Mutating a minibinder against a glycosyl transferase family 28 protein

The starting design is a 65-residue minibinder with three helices, and it rests its second and third helices against the target, a glycosyl transferase family 28 C-terminal domain-containing protein from Bacillota. All structures and binding effects described here come from computation, not experiment.

Target sequence: MIFVVLGTHELSFQRLLLAVERLQKEGIITEEIVVQLGHTSFESEKMKLIPFMSYSEMERYFEEASLVITHAGTGSIITGVKKGKKVIAVARRQAHQEHNDDHQVEIVDQFTETGYIIGIKEVEQLEEALEKVKDFEPAEYQSGRDHIVGLIRSFIEKS

Starting binder sequence: QSPMSVEQQYKMLIRIIAEYGNDDEMLIEQLERMLNQAFEYDWDPNVVDVLLDLLELARERKARR

Predicted starting complex, target first:
Amino acid sequence: MIFVVLGTHELSFQRLLLAVERLQKEGIITEEIVVQLGHTSFESEKMKLIPFMSYSEMERYFEEASLVITHAGTGSIITGVKKGKKVIAVARRQAHQEHNDDHQVEIVDQFTETGYIIGIKEVEQLEEALEKVKDFEPAEYQSGRDHIVGLIRSFIEKS
Amino acid sequence: QSPMSVEQQYKMLIRIIAEYGNDDEMLIEQLERMLNQAFEYDWDPNVVDVLLDLLELARERKARR
């Protein structure tokens, strides 16, 4: 199944769902689609729309997913990448009234440049991204861990 | 309210470890709650990475006990 993550920002991200729905109706997407909807208002007969999820619910859908399509939130990107999932990320845009600024464009650019994800800035690129994902081999995630993380890990393992 | 700074995110993590580190079920629950907040507020990617690793380690320790 394809897991679509919109995040929980108060502003709507319908633009992404309209693009996904169009590709589903055109037969380009044939897998089951599950959506973490957040505050976005949307109705669909063919997609499973779930407004809010706990992390454990999100984790189950990440594990089941063959592909993750997500807003450019750090939580969903890192979780997908660390679970070895292919990730397409789409930035929420201020010009589309999806966020108060364009900070997610920087997140998309950062994670695309490292080879961890397929990042797109416009939903019109989604069909091309779906084609690219077929042969996409994500780079191995390299943690930016610091010394304090090592100390905490040792505590948990030796207790 | 305002999003937590990276420093505040690390402080919260350290506090959770200190308070719940010897209670497997509570540690797991608190790490999952922190992940919910990290998803909601786009927390620093290094903090998210740490949370996911610690959650895995906590679950492994619980399974061994």

On binder helix 2, F39 nestles among target Y55, M58, F62, G75 and S76. On helix 3, binder P45, V48 and L52 gather around target I78. Binder D49 and D53 form salt bridges with target K82, and binder R59 pairs with target E59.

Every mutation is in the binder. Each variant is made from and compared with the parent, the best design so far, and its mutations carry forward only if it becomes the new parent.

Q: What do D42T and P45I do?

A: Predicted affinity is lower. In the binder loop, T42 gives up the aspartate's hydrogen bond to target H103. On helix 3, I45 keeps the proline's contacts with target I78 and F111 and adds target T74. The extra packing may not repay the lost bond or the lost rigidity of proline.

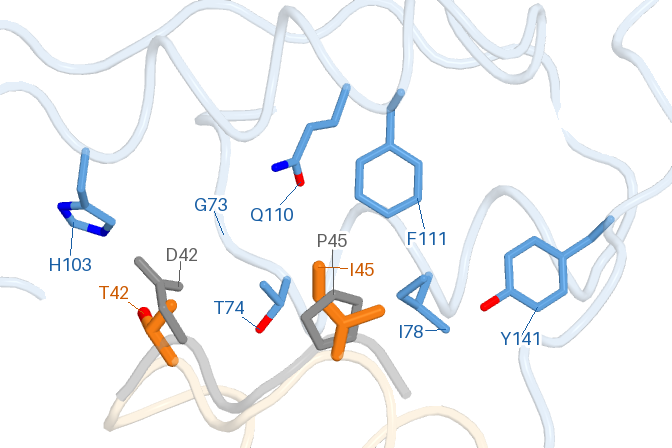
P45I and D42T near target T74, I78, H103 and F111, with old side chains gray, new ones orange and target residues blue. Dashes in these pictures mark polar contacts in a single prediction; a bond that most other predictions lack is treated as absent in the text.

Q: How does the variant with I14M and L35S fare?

A: It is predicted to bind more weakly. On helix 1, M14 settles against target I152, which isoleucine only grazes. On helix 2, S35 still meets target Y55, but a small polar side chain probably covers that ring less well. Binder P45 and L52 also lose contact with target I78.

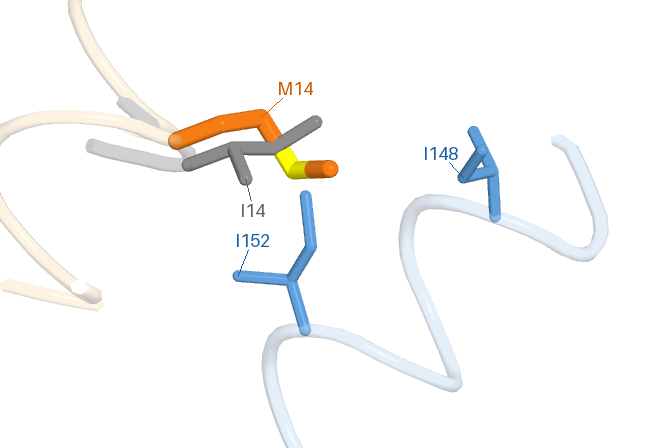
I14M beside target I148 and I152.

Q: What happens with E32K and R65M?

A: Computed binding goes down. Where glutamate makes only glancing contact, K32 on helix 2 lies against target Y55 and hydrogen bonds to target S56. Binder position 65 has no lasting contact either way. These contacts do not explain the decline.

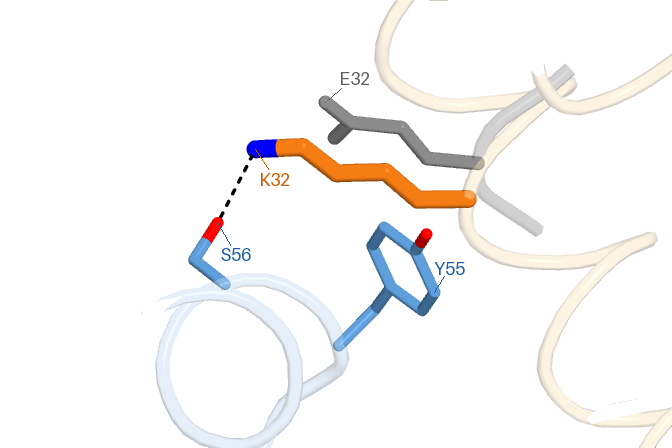
E32K beside target Y55 and S56.

Q: What about E32G with L35M?

A: The variant underperforms in silico. Binder M35 rests on target Y55 as leucine does, and position 32 stays at the fringe of the interface. With contacts so similar, one possible cost is glycine's tendency to loosen a helix.

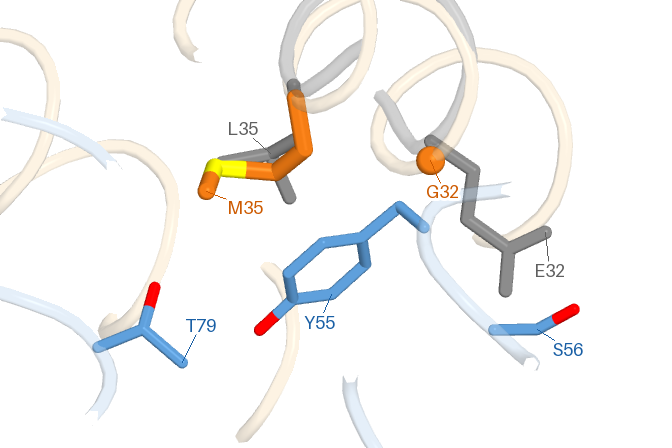
L35M and E32G near target Y55, S56 and T79.

Q: How do E40S and D42A affect binding?

A: Predicted affinity is much lower. Binder S40 gains hydrogen bonds to target T8, while A42 trades the hydrogen bond to target H103 for contact with target I107. Farther off, binder P45 loses target I78, and binder L52 loses target Y55 and T79, suggesting that the local gains disturb the seating of helix 3.

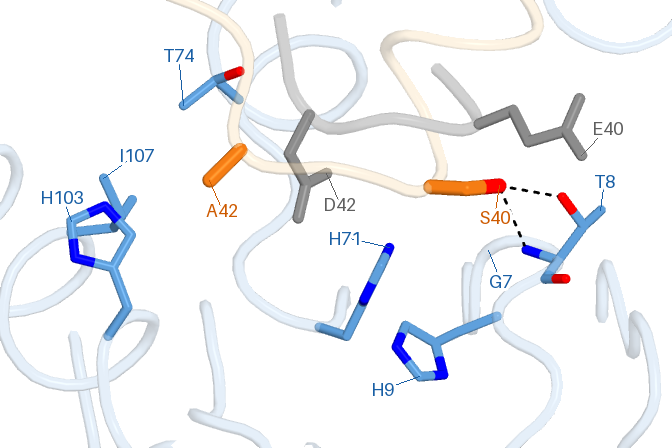
D42A and E40S near target T8, H103 and I107.

Q: What follows from P45G and D49Q?

A: They are predicted to destabilize the complex greatly. Binder G45 lacks the ring that fits against target I78 and F111. Neutral Q49 touches target I78 and Y141 but loses the salt bridge to target K82 and the hydrogen bond to target S143. Either change to helix 3 could be costly.

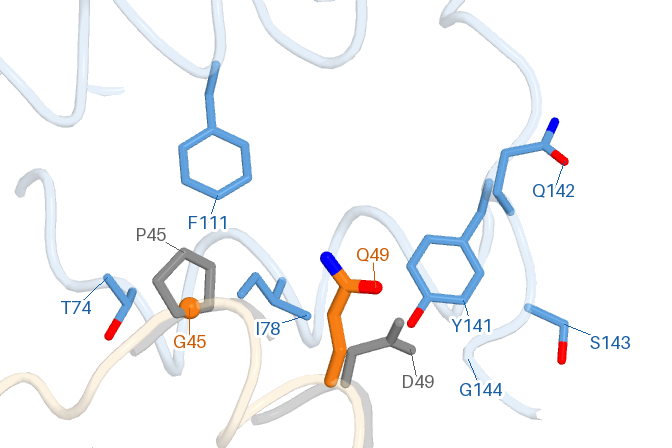
D49Q and P45G near target I78, F111, Y141 and S143.

Q: What do I17F and E40Q do?

A: Computed binding is about unchanged. On helix 1, F17 reaches a hydrophobic patch of target I152, F155 and I156 that isoleucine does not steadily touch. Binder Q40, like glutamate, only brushes target T8. The added contact brings no clear net gain.

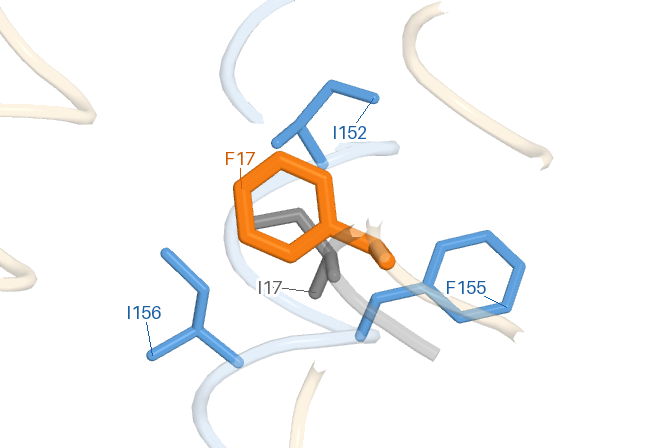
I17F beside target I152, F155 and I156.

Q: How do L54V and R59K compare with the parent?

A: Predicted affinity is similar. On helix 3, K59 preserves the salt bridge to target E59, so either positive side chain seems to serve. Binder position 54 has no persistent contact in either form, and a few contacts shift elsewhere with little net effect.

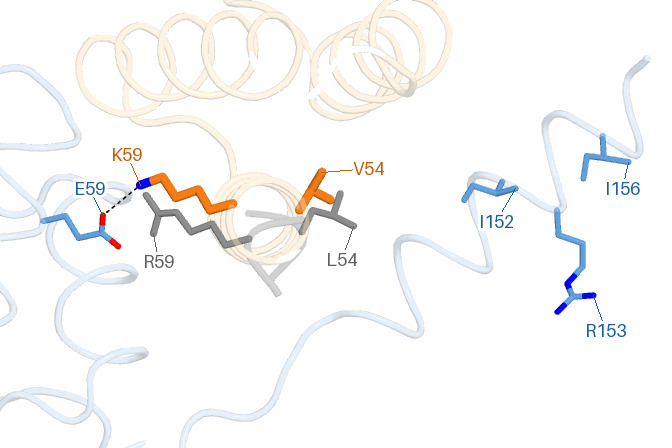
R59K and L54V with target E59, I152, R153 and I156.

Q: What happens with E32G and L57E?

A: This variant is predicted to bind more weakly. Binder E57 gains a salt bridge to target R145, while G32 loses the faint contact with target Y55 and S56. Both variants containing E32G decline, which fits a helix penalty, though neither isolates it.

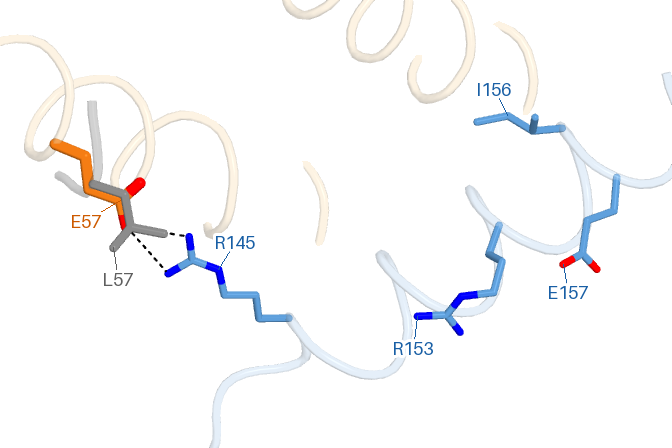
L57E near target R145, R153, I156 and E157.

Q: What about A18K with L35M?

A: Computed binding goes up, and this variant becomes the parent. Binder position 18 on helix 1 has no lasting target contact before or after, and M35 takes over leucine's place on target Y55. Flexible methionine may fit the ring better, but the contacts reveal no clear cause, and neither mutation can take sole credit.

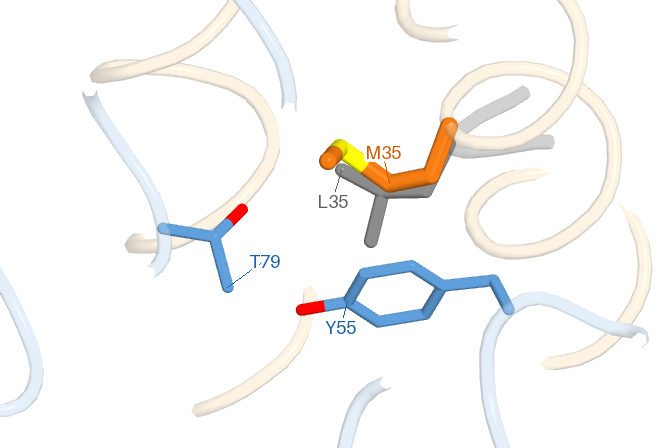
L35M beside target Y55 and T79.

Q: How do I17V and R61K fare?

A: They perform about as well as the parent in silico. In this parent, binder I17 touches target I152 and F155, and the smaller valine keeps only I152. Binder K61 stays against target I156 but loses arginine's hydrogen bond to that backbone and its contact with target S159. These contacts appear dispensable.

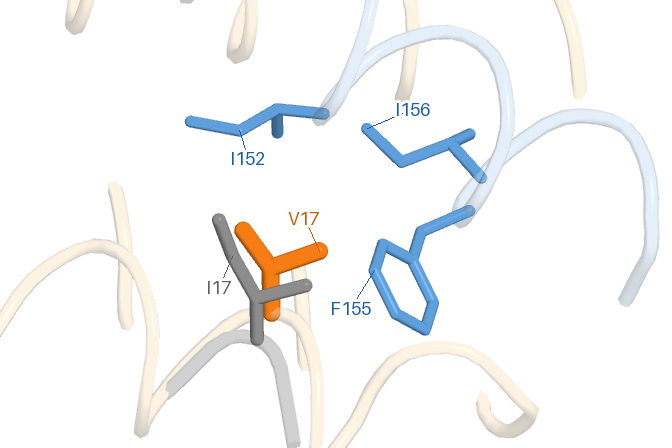
I17V near target I152, F155 and I156.

Q: What do E32N and R65G do?

A: Predicted affinity hardly moves. Binder N32 turns a glancing contact into a hydrogen bond with target S56, while the binder's last residue remains unengaged. A bond at the rim may gain little because water competes for it.

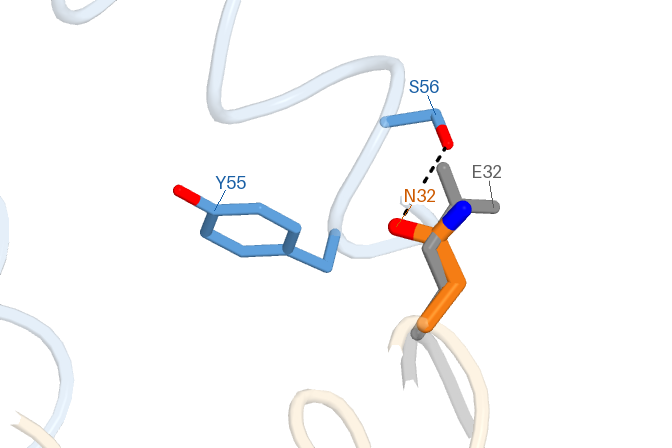
E32N beside target Y55 and S56.

Q: What follows from D53Y and R59A?

A: The pair is predicted to destabilize the complex. Helix 3 loses its salt bridges from these positions, as Y53 merely skims target K82 and A59 cannot reach target E59. Binder N36 also loses its hydrogen bond to the backbone of target Y55. Lost charge pairing is a likely cause.

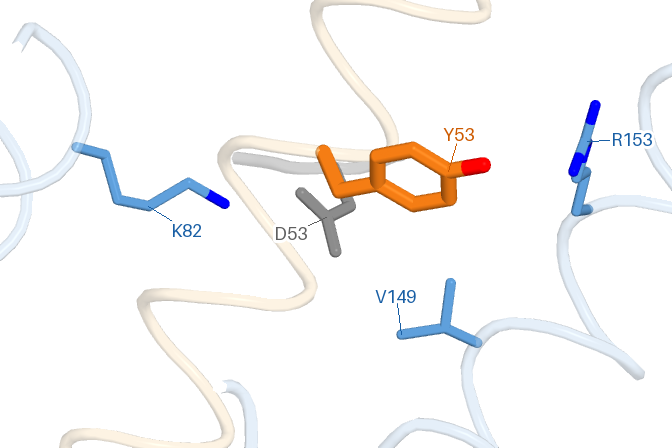
D53Y near target K82, V149 and R153.

Q: How do Q1N and V48W affect binding?

A: Computed binding goes down sharply. Binder position 1 stays unengaged. On helix 3, W48 keeps valine's contacts with target G75 and I78 and adds target Y55 and T74. Meanwhile, binder F39 leaves target Y55, F62 and S76 for target V5, G7 and T8. The bulky tryptophan apparently crowds it out of its pocket.

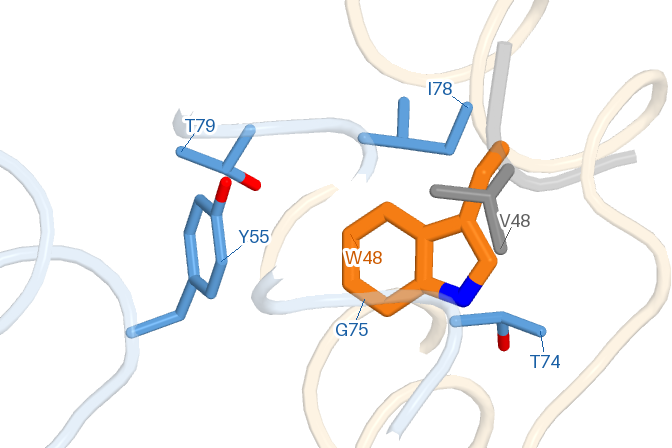
V48W among target Y55, T74, G75, I78 and T79.

Q: What happens with F39I and R64L?

A: The variant is predicted to bind far more weakly. Binder I39 retains target Y55, M58 and G75 but loses target F62 and S76. Binder position 64 has no stable contact either way, so the likelier explanation is that a shorter, branched side chain cannot fill the pocket as the aromatic ring does.

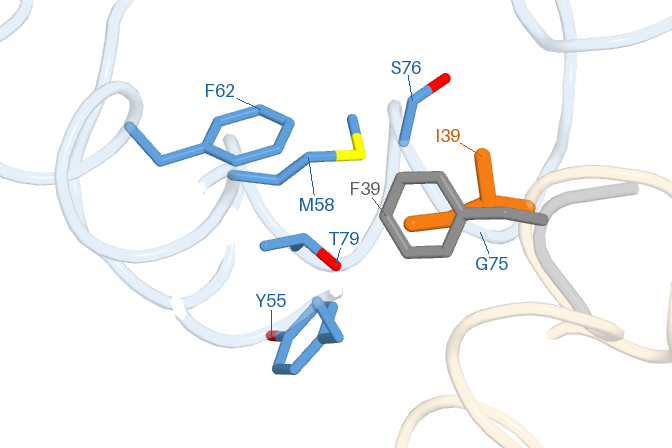
F39I among target Y55, M58, F62, G75 and S76.

Q: What about N36D with N46D?

A: Predicted affinity is higher, making this the new parent. On helix 2, D36 keeps the hydrogen bond to the backbone of target Y55. On helix 3, D46 stays against target R145 and adds a hydrogen bond to target Y141. That bond and a negative charge near arginine may help, though the mutations are not tested separately. The gain comes despite binder D42 losing its bond to target H103 and binder E32 nearing the like-charged target E59.

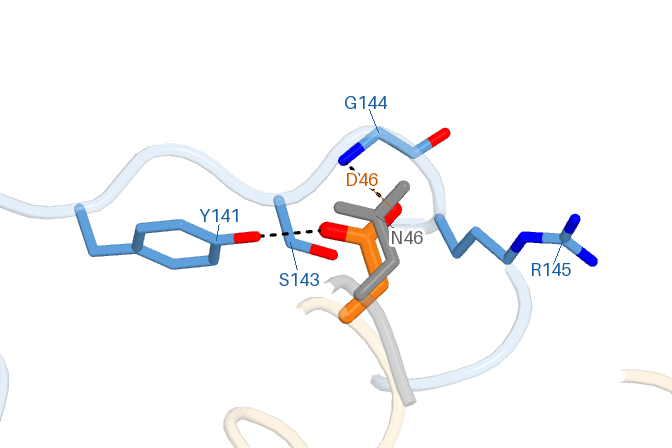
N46D near target Y141, S143, G144 and R145.

Q: How do L57M and R61L compare with the parent?

A: Computed binding stays about level. Binder M57 loses leucine's contact with target R153, and L61 cannot make arginine's hydrogen bond to the backbone of target I156. These positions late in helix 3 seem to contribute little.

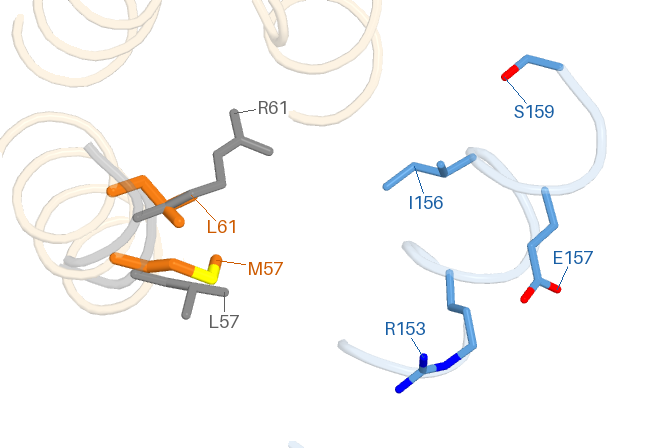
R61L and L57M near target R153, I156 and S159.

Q: What do F39I and L52Q do?

A: The variant underperforms by a wide margin in silico. Its placement on the target is too uncertain to describe new contacts. In the parent, binder F39 fills its pocket and binder L52 lies against target I78, T79 and K82, so shrinking one and making the other polar plausibly undermines the hydrophobic center of the interface.

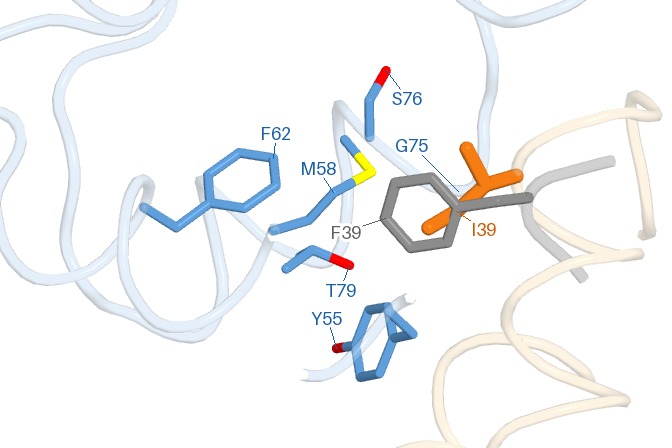
F39I with target Y55, M58, F62, G75 and S76.

Q: How do M4L and I17V fare?

A: Predicted affinity is essentially the same. Binder position 4, in a loop, holds no steady contact either way. Binder V17 keeps target I152 and F155 and adds target I156, again suggesting that this patch accepts hydrophobic side chains of different sizes.

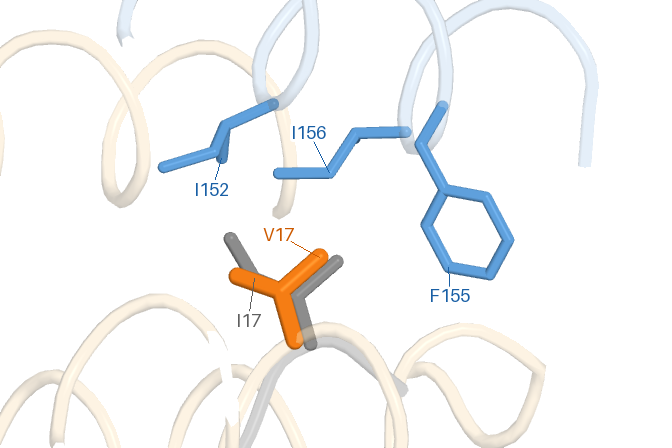
I17V beside target I152, F155 and I156.

The best design overall carries A18K, L35M, N36D and N46D. It is predicted to bind far more tightly than the starting design, and its interface is modelled with confidence.

Final binder sequence: QSPMSVEQQYKMLIRIIKEYGNDDEMLIEQLERMMDQAFEYDWDPDVVDVLLDLLELARERKARR

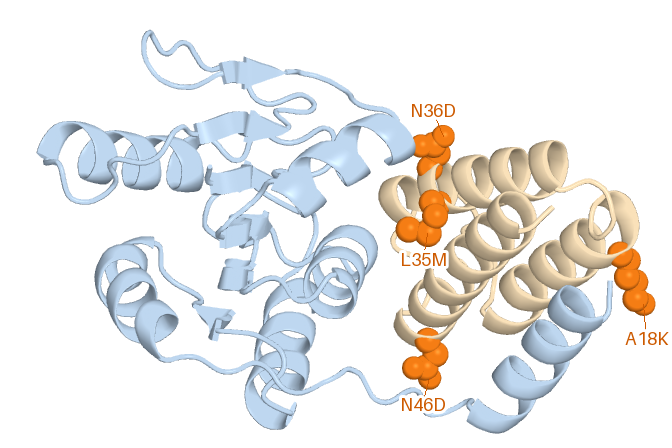
The whole final complex, with the target pale blue, the binder pale orange and the side chains changed by A18K, L35M, N36D and N46D as orange spheres.

Against this target, the predictions favor a closely fitted hydrophobic center. That means phenylalanine at binder position 39 for the pocket lined by target Y55, M58 and F62, with proline at 45, compact valine at 48 and leucine at 52 around target I78. Binder M35 covers target Y55 and is favored together with binder K18, whose role is unexplained.

Around that center, they favor matched polar groups: acidic residues at binder 49 and 53 for target K82, a positive residue at binder 59 for target E59, and aspartates at binder 36 and 46 for the backbone of target Y55 and for target Y141. Binder 17 tolerates several hydrophobic side chains, and binder 61 is also permissive.

Because the mutations come in pairs, advice on single positions is inferred. The predictions argue against shrinking binder 39, adding bulk at 48, placing glycine at helical positions 32 or 45, and removing the salt bridges to target K82 and E59. New contacts at the rim are not expected to make up for disturbing the center.